# Designing a minibinder along a strand of protein-L-isoaspartate methyltransferase

A β-strand beside a patch of helix poses two chemical problems at once. The strand offers backbone amides and carbonyls that need precisely placed partners, while the nonpolar side chains around it need a surface of complementary shape. Here the site belongs to protein-L-isoaspartate(D-aspartate) O-methyltransferase from Rhizoctonia solani, and the binder is an 86-residue miniprotein. All structures are computed, so read every effect on binding as a prediction rather than a measurement.

Target sequence: MAWACSGKTNIELVNNMLNAGLFKSELVGEALRRVDRANYVRNKHEAYYDSPQSIGHAATISAPHMHAHATEYLLPLLTPGAKVLDVGSGSGYTCAIFHHLVNPTGTEGGKVVGIEHISELVDWSIENLKRDGLGAHIESGAIKMVCGDGRLGEP

Starting binder: QRPEDHLIVPYMPRDGQPLAASLSPEDMEDGDVIMAQASDAPRYQTPEYLEEVRREVVAALRAVGIEVKNFRFISAEELLERRRRQ

A model of the two together, with the target as the first chain:
């Protein structure tokens, strides 16, 4: 269900969420502004619509307001230099947000590992992160996208 | 306690409250995982949702070489209390 925070640009979307009280921290707002949601969705015309969207393979990117709320909740754990395992990394959107929180200047030694069991989504997430200007951080290992296959967790 | 030595394991829900674990090196060696539940929206913390979280987090940890022997959920307040004691 789409909500009142929708915008025409990434910055407008983030400002609408701030004004609606979905996050309060300047750090959260800065991270969300640095991650252009259009790079992580299939349909760019709906990129800044405040609703979840299918990304294929029975997977979903959560609504922007859910990411804002969750990031605010997680902020005390996502400090510069932190090491993060992002479970179900999907499009890579959440990994990018976490990256900017744990590596705000790029020198803090923070690391984000995104893990996804669908290999097509892993490949797509790498493309998305590169389009969003994070390719150097993939090359350095500050961001690593991993396919976790079915051998782990077999019944 | 060295916060930079912890592995932070967030779970970003599609329509529920976020959960997170903060694993010390000792937690990772012992296979102990404690996920803090969101305290302010219990309707999104159904047993079915929590079992899904457990399954996905355990699979992800094993995929990066971390064995899980004990997995449980606690409140965010209890997690903070445990960290103050350690």
């Amino acid at each position: 269900m789409a909500w009142a925070c929708s915008g025409k640009t990434n910055i407008e979307l983030v400002n609408n969420m701030l004004n609606a009280g979905l996050f309060k921290s300047e750090l959260v707002g800065e991270a969300l502004r640095r991650v252009d949601r259009a790079n992580y969705v299939r349909n760019k015309h709906e990129a800044y619509y405040d609703s979840p969207q299918s990304i294929g393979h029975a997977a979903t990117i959560s609504a922007p307001h859910m990411h804002a709320h969750a990031t605010e909740y997680l902020l005390p754990l996502l400090t510069p230099g932190a090491k993060v395992l992002d479970v179900g990394s999907g499009s890579g959107y959440t990994c990018a947000i976490f990256h900017h929180l744990v590596n705000p200047t790029g020198t803090e030694g923070g690391k984000v590992v995104g893990i996804e069991h669908i290999s097509e989504l892993v490949d797509w997430s790498i493309e998305n992160l590169k389009r969003d200007g994070l390719g150097a951080h993939i090359e350095s290992g500050a961001i690593k996208m991993v396919c976790g296959d079915g051998r782990l967790g077999e019944p | 306690q060295r916060p930079e030595d912890h592995l932070i394991v967030p779970y970003m829900p599609r329509d529920g409250q976020p959960l997170a674990a903060s694993l010390s090196p000792e937690d990772m060696e012992d296979g102990d995982v404690i996920m803090a539940q969101a305290s302010d929206a219990p309707r999104y913390q159904t047993p079915e949702y929590l079992e899904e979280v457990r399954r996905e987090v355990v699979a992800a940890l094993r995929a990066v070489g971390i064995e899980v022997k004990n997995f449980r959920f606690i409140s965010a307040e209890e997690l903070l209390e445990r960290r103050r004691r350690q």

At the outset, the binder's first strand runs along target K83 to L85. The following loop lies over the target helix bearing H67, A70 and Y73, and the binder's second helix covers target L85, V87 and I115. Each design is compared with its parent sequence, the best one so far. Substitutions always refer to the binder, and target residues are labelled as such.

## The first strand, its loop and the second helix

Basically, Y11I+R14Y+P18N pushes predicted binding far downward. In the parent, Y11 in the first strand grazes target V87, R14 in the loop skims target T60, S62 and M66, and P18 rests against target A70 and Y73. The variant has no reliable modelled placement. A polar asparagine may suit that nonpolar patch poorly, but the three substitutions cannot be judged separately.

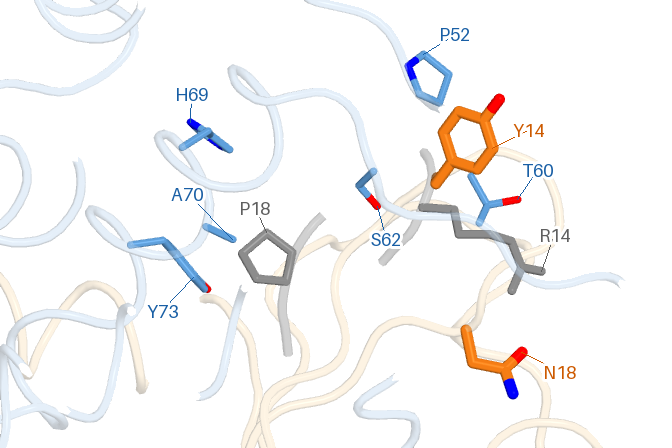
R14Y and P18N near target T60, S62, A70 and Y73, with old side chains in gray, new ones in orange and target residues in blue. Each close-up shows one of several predicted models, with close polar atoms joined by dashes; some don't hold up in repeat predictions, and the text doesn't count them.

For the A59G variant, predicted affinity relative to the parent rises. This position in the second helix makes no lasting target contact as either alanine or glycine, so the contacts leave the gain unexplained. A59G joins the parent sequence.

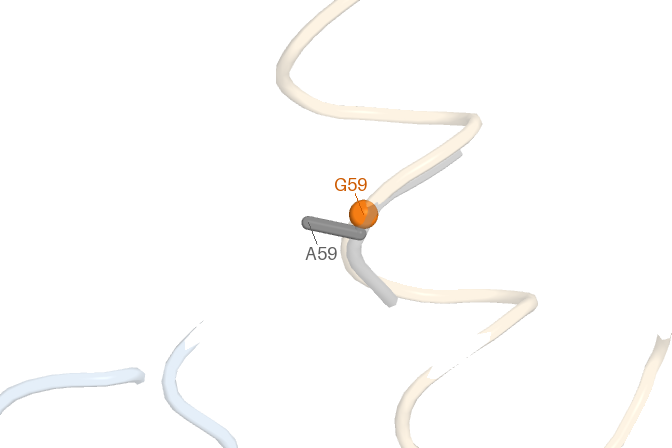
A59G, with no target residue close enough to be drawn.

With I8K, binding drops sharply, per the model. In the first strand, I8 nestles against target L77 and V84 and forms backbone hydrogen bonds with target K83 and L85. Lysine keeps none of this, and the binder shifts, losing hydrogen bonds to target T60 and Y73 as well. A charged group is probably too costly to bury here.

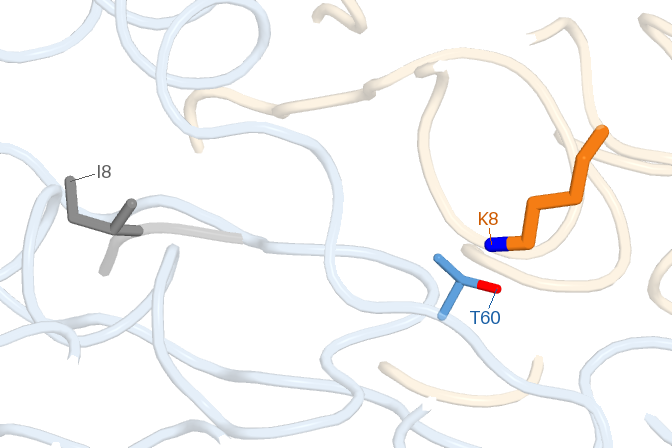
I8K with target T60, the old binder laid onto the new pose.

The E56L variant, set against the parent, is a weaker predicted binder. Glutamate and leucine at this second-helix position both just brush target V87, so the greasier side chain buys no new contact. Binder L7 also loses touch with target L85, though the link to the substitution is unclear.

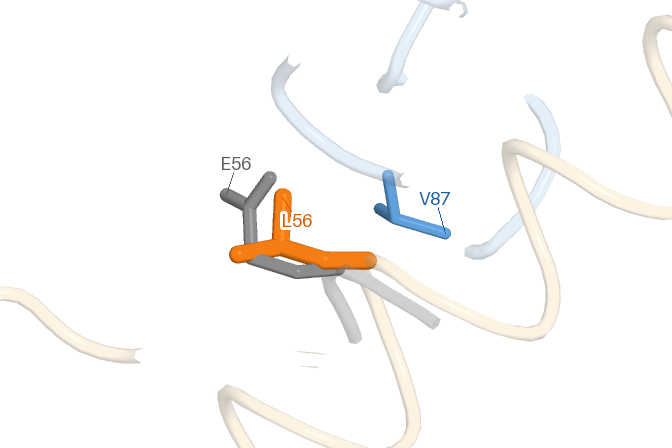
E56L beside target V87.

Benchmarked against the parent, L7A+R14Q+Q37T ranks far lower for predicted binding. Before the change, L7 lies along target K83, V84 and L85, R14 hydrogen-bonds to target T60, and Q37 in the third strand grazes target Y73. Afterward, no dependable binding arrangement emerges. Trimming leucine to alanine plausibly removes useful nonpolar surface, but this design does not isolate it.

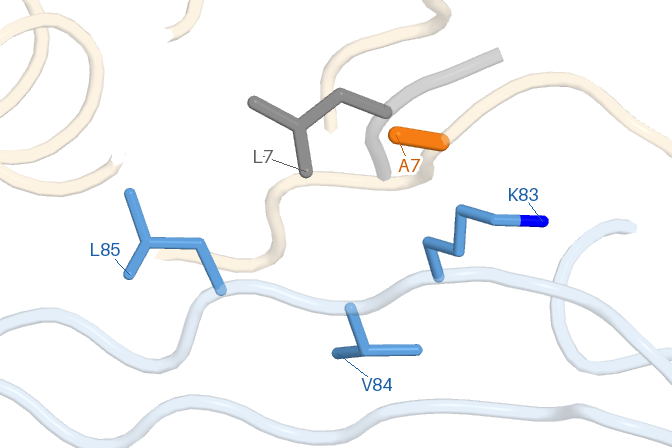
L7A near target K83, V84 and L85.

I8Y sends predicted binding steeply downward. Tyrosine keeps the backbone bonds to target K83 and L85 and still meets target L77, but it trades target V84 for A82. Binder L7 loses target L85, and the backbone of binder A36 loses its bond to target Y73. Taken with I8K, this suggests that the position needs a compact aliphatic side chain as well as strand pairing.

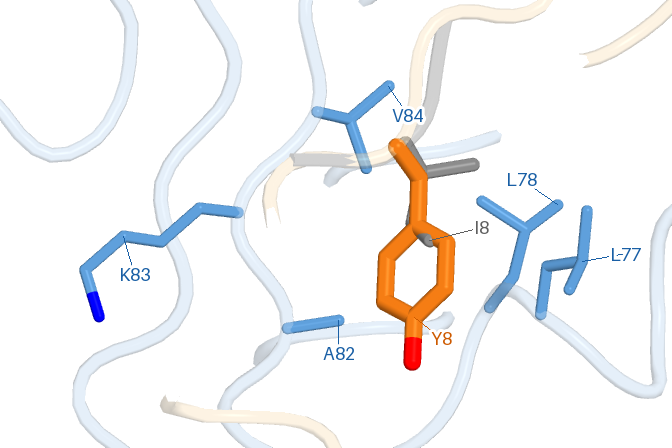
I8Y among target L77, L78, A82, K83 and V84.

For P10A, computed affinity rises. Proline sits in the first strand against target L74, V84 and F98, but has no amide hydrogen to donate. Alanine keeps the L74 and F98 contacts and adds backbone hydrogen bonds with target L85 and V87. The longer strand pairing probably outweighs the losses, which include binder L7's contact with target L85 and binder R14's bond to target T60. P10A is carried forward.

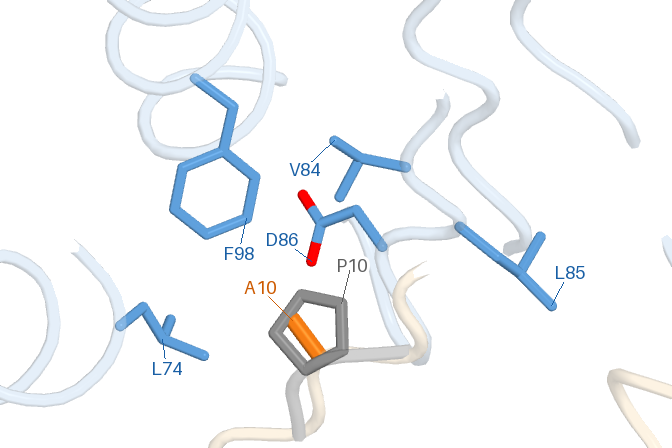
P10A near target L74, V84, L85, D86 and F98.

## Around the target helix

Try A20E, and binding drops, per the model. In the second strand, A20 only skims target Y73, L74 and L77. Glutamate presses against all three, while binder A10 loses target L74. The extra contact likely comes at a price, since it brings a carboxylate onto a largely nonpolar surface.

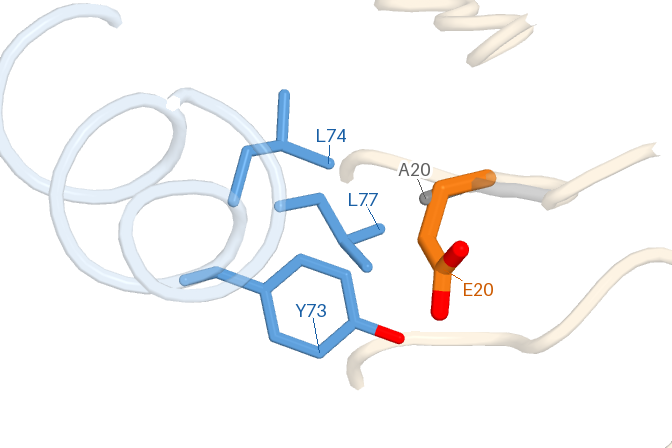
A20E against target Y73, L74 and L77.

The R14P variant is predicted to bind about as well as its parent. Arginine now leans on target T60 and hydrogen-bonds to the backbone of target A58. Proline keeps only the T60 contact, and binder E4 loses a backbone bond to target K83. The arginine's hydrogen bond appears dispensable, perhaps because water competes well for it. The parent stays unchanged.

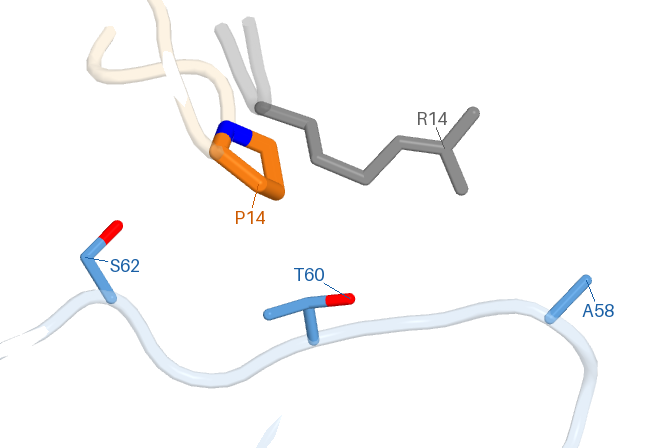
R14P near target A58, T60 and S62.

Compared with the parent, H6F+A38V+R62E ranks much lower for predicted binding. Just before the first strand, F6 meets target K83 more fully than histidine does. In a later loop, V38 extends alanine's contact with target Y73 to H69 and A70. In the second helix, E62 gives up arginine's contact with target L152. The binder shifts, gaining some contacts but loosening its first strand from target K83, V84 and L74. That disturbance may explain the drop, though no single substitution can be blamed.

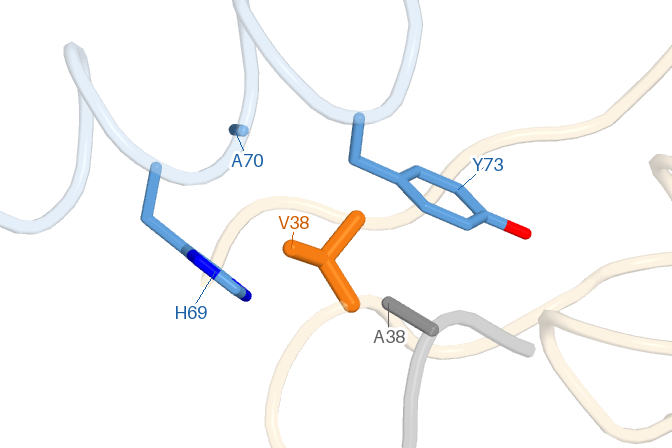
A38V beside target H69, A70 and Y73.

Basically, R83H leaves predicted binding where it is. Arginine in the third helix has no persistent partner, whereas histidine reaches target L77. New contacts also appear elsewhere, with target L78, Y73 and G150, yet they add up to no clear benefit. The substitution is not kept.

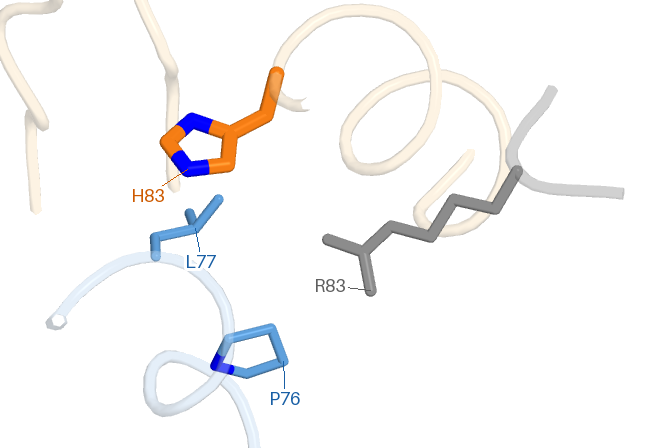
R83H near target P76 and L77, with the old binder laid onto the new pose.

For P18F, modelled affinity stays about level. Phenylalanine covers target H69, A70 and Y73, as proline does, and also reaches target M66. Meanwhile binder A10 loses target L74 and binder A36 loses its bond to target Y73. Gains and losses may cancel, and proline remains for the next design.

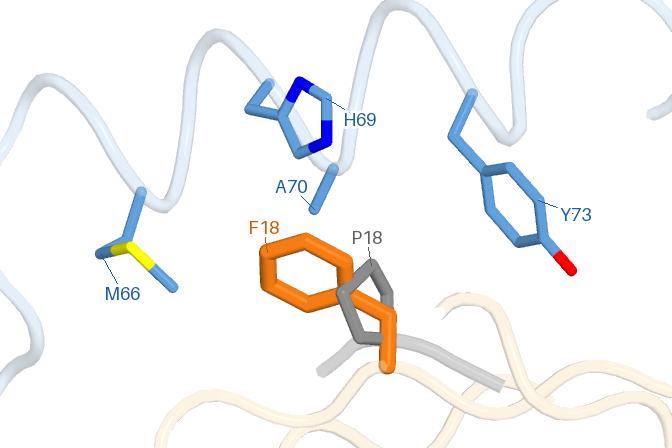
P18F over target M66, H69, A70 and Y73.

With M12F, binding holds roughly steady, per the model. Methionine in the loop contacts target H67 and A70, and phenylalanine adds target S62 and M66. This spot seems to accept either a flexible or an aromatic hydrophobe, with no reward for wider coverage. The parent keeps methionine.

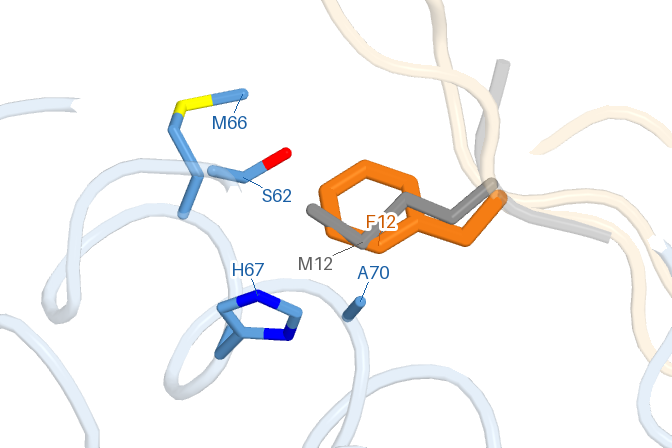
M12F beside target S62, M66, H67 and A70.

The R14P+P18V+A76T variant is a stronger predicted binder than its parent. P14 gives up arginine's bond to target A58 and only grazes target T60. V18 retains target A70 and Y73 while exchanging H69 for the nonpolar L74. In the third helix, where alanine has no steady partner, T76 both touches and hydrogen-bonds to target Y73. Binder R83 gains target L77, while binder A36 loses its bond to target Y73.

Because R14P alone makes little predicted difference, the gain plausibly involves V18, T76 or the combination. All three substitutions enter the parent sequence.

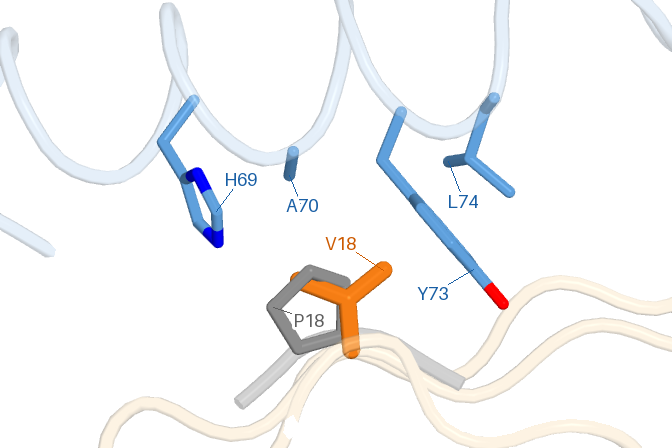
P18V against target H69, A70, Y73 and L74.

## The second helix and the central contacts

Benchmarked against this new parent, R55Y ranks about equally for predicted binding. Arginine in the second helix has no regular target contact, and tyrosine settles against target R151. An aromatic ring can pair well with arginine, but this contact is probably too peripheral to matter. R55Y is left behind.

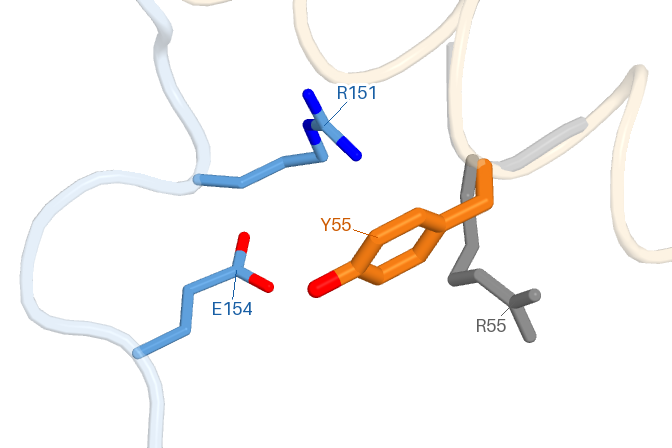
R55Y near target R151 and E154.

A10D+A20K+A60S pushes predicted binding far down. D10 preserves alanine's backbone bonds and its contacts with target L74 and F98, but brings a negative charge close to target D86. K20 lies across target Y73, L74 and L77, which alanine only skims, and bonds to the Y73 backbone. S60 puts a hydroxyl where alanine meets target V87 and I115. Binder M12, V18 and A63 each lose a contact. Charge repulsion and buried polar groups are likely costs, though their shares are unknown.

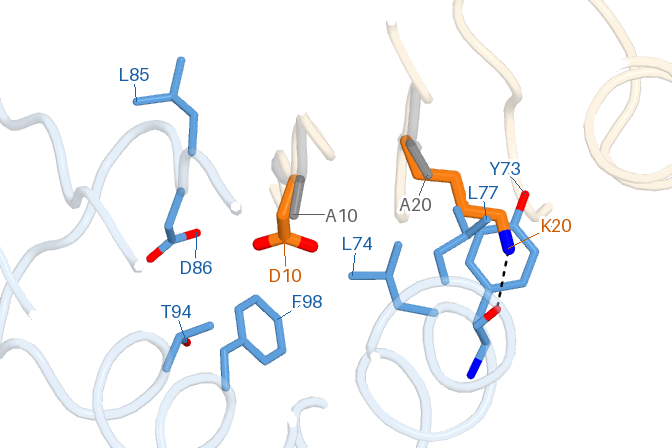
A10D and A20K near target Y73, L74, L77, D86 and F98.

For V18W, predicted affinity falls. Tryptophan keeps valine's contacts with target A70, Y73 and L74 and adds H69. However, binder A10, M12 and A38 lose target L74, A70 and Y73, respectively. Phenylalanine is tolerated here in an earlier parent, but the larger indole may crowd its neighbors off the helix.

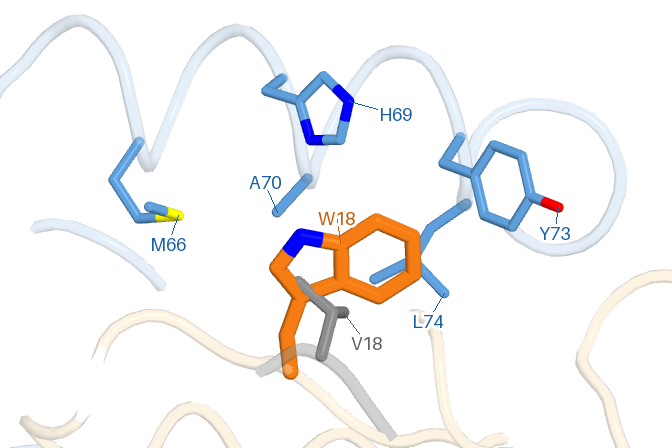
V18W over target M66, H69, A70, Y73 and L74.

Try E56M+G59M+A63P, all in the second helix, and binding stays much the same, per the model. M56 brushes target V87 just as glutamate does, and M59 loses glycine's faint touch on target G150. P63 keeps alanine's contact with target G148, drops target I115 and gains a backbone hydrogen bond with target E154. Individual effects could be offsetting one another, and the parent is retained.

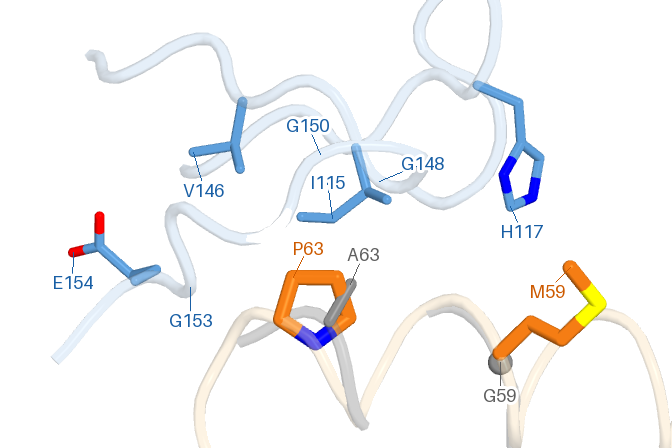
A63P and G59M near target I115, G148, G150 and E154.

## What the target wants

The best design overall carries P10A+R14P+P18V+A59G+A76T. Its predicted binding is far better than that of the start, and its interface is modelled with confidence.

Final binder: QRPEDHLIVAYMPPDGQVLAASLSPEDMEDGDVIMAQASDAPRYQTPEYLEEVRREVVGALRAVGIEVKNFRFISTEELLERRRRQ

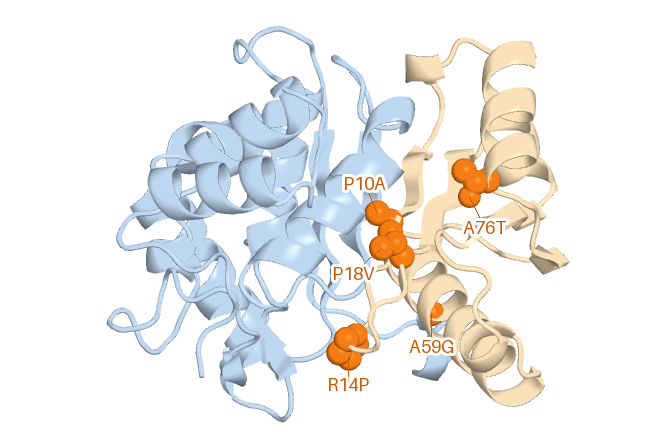
The whole final complex, with the target in pale blue, the binder in pale orange and side chains that differ from the start as orange spheres.

The predictions favor a binder built around strand pairing, with binder positions 8 and 10 making backbone hydrogen bonds to target K83, L85 and V87. Position 8 does best with isoleucine against target L77 and V84. Position 10 favors alanine, which offers a free amide and a small nonpolar side chain toward target L74 and F98. Binder L7 and Y11 flank this pairing, contacting target V84 and V87.

Over the target helix, the models accept methionine or phenylalanine at binder position 12. The best design combines a modest hydrophobe, valine, at 18 with a threonine at 76 that hydrogen-bonds to target Y73. On the other side of the strand, small or aliphatic binder residues A60, L61, A63 and V64 cover target L85, V87 and I115. Glycine at 59 is favored over alanine for reasons the contacts do not reveal.

The predictions argue against lysine or tyrosine at 8, tryptophan at 18 and leucine at 56. They also disfavor glutamate at 20 and, less certainly, lysine there or an acid at 10 near target D86. Extra bulk repeatedly adds contacts without improving predicted binding, so a new contact is worth judging by its chemistry and by what it displaces.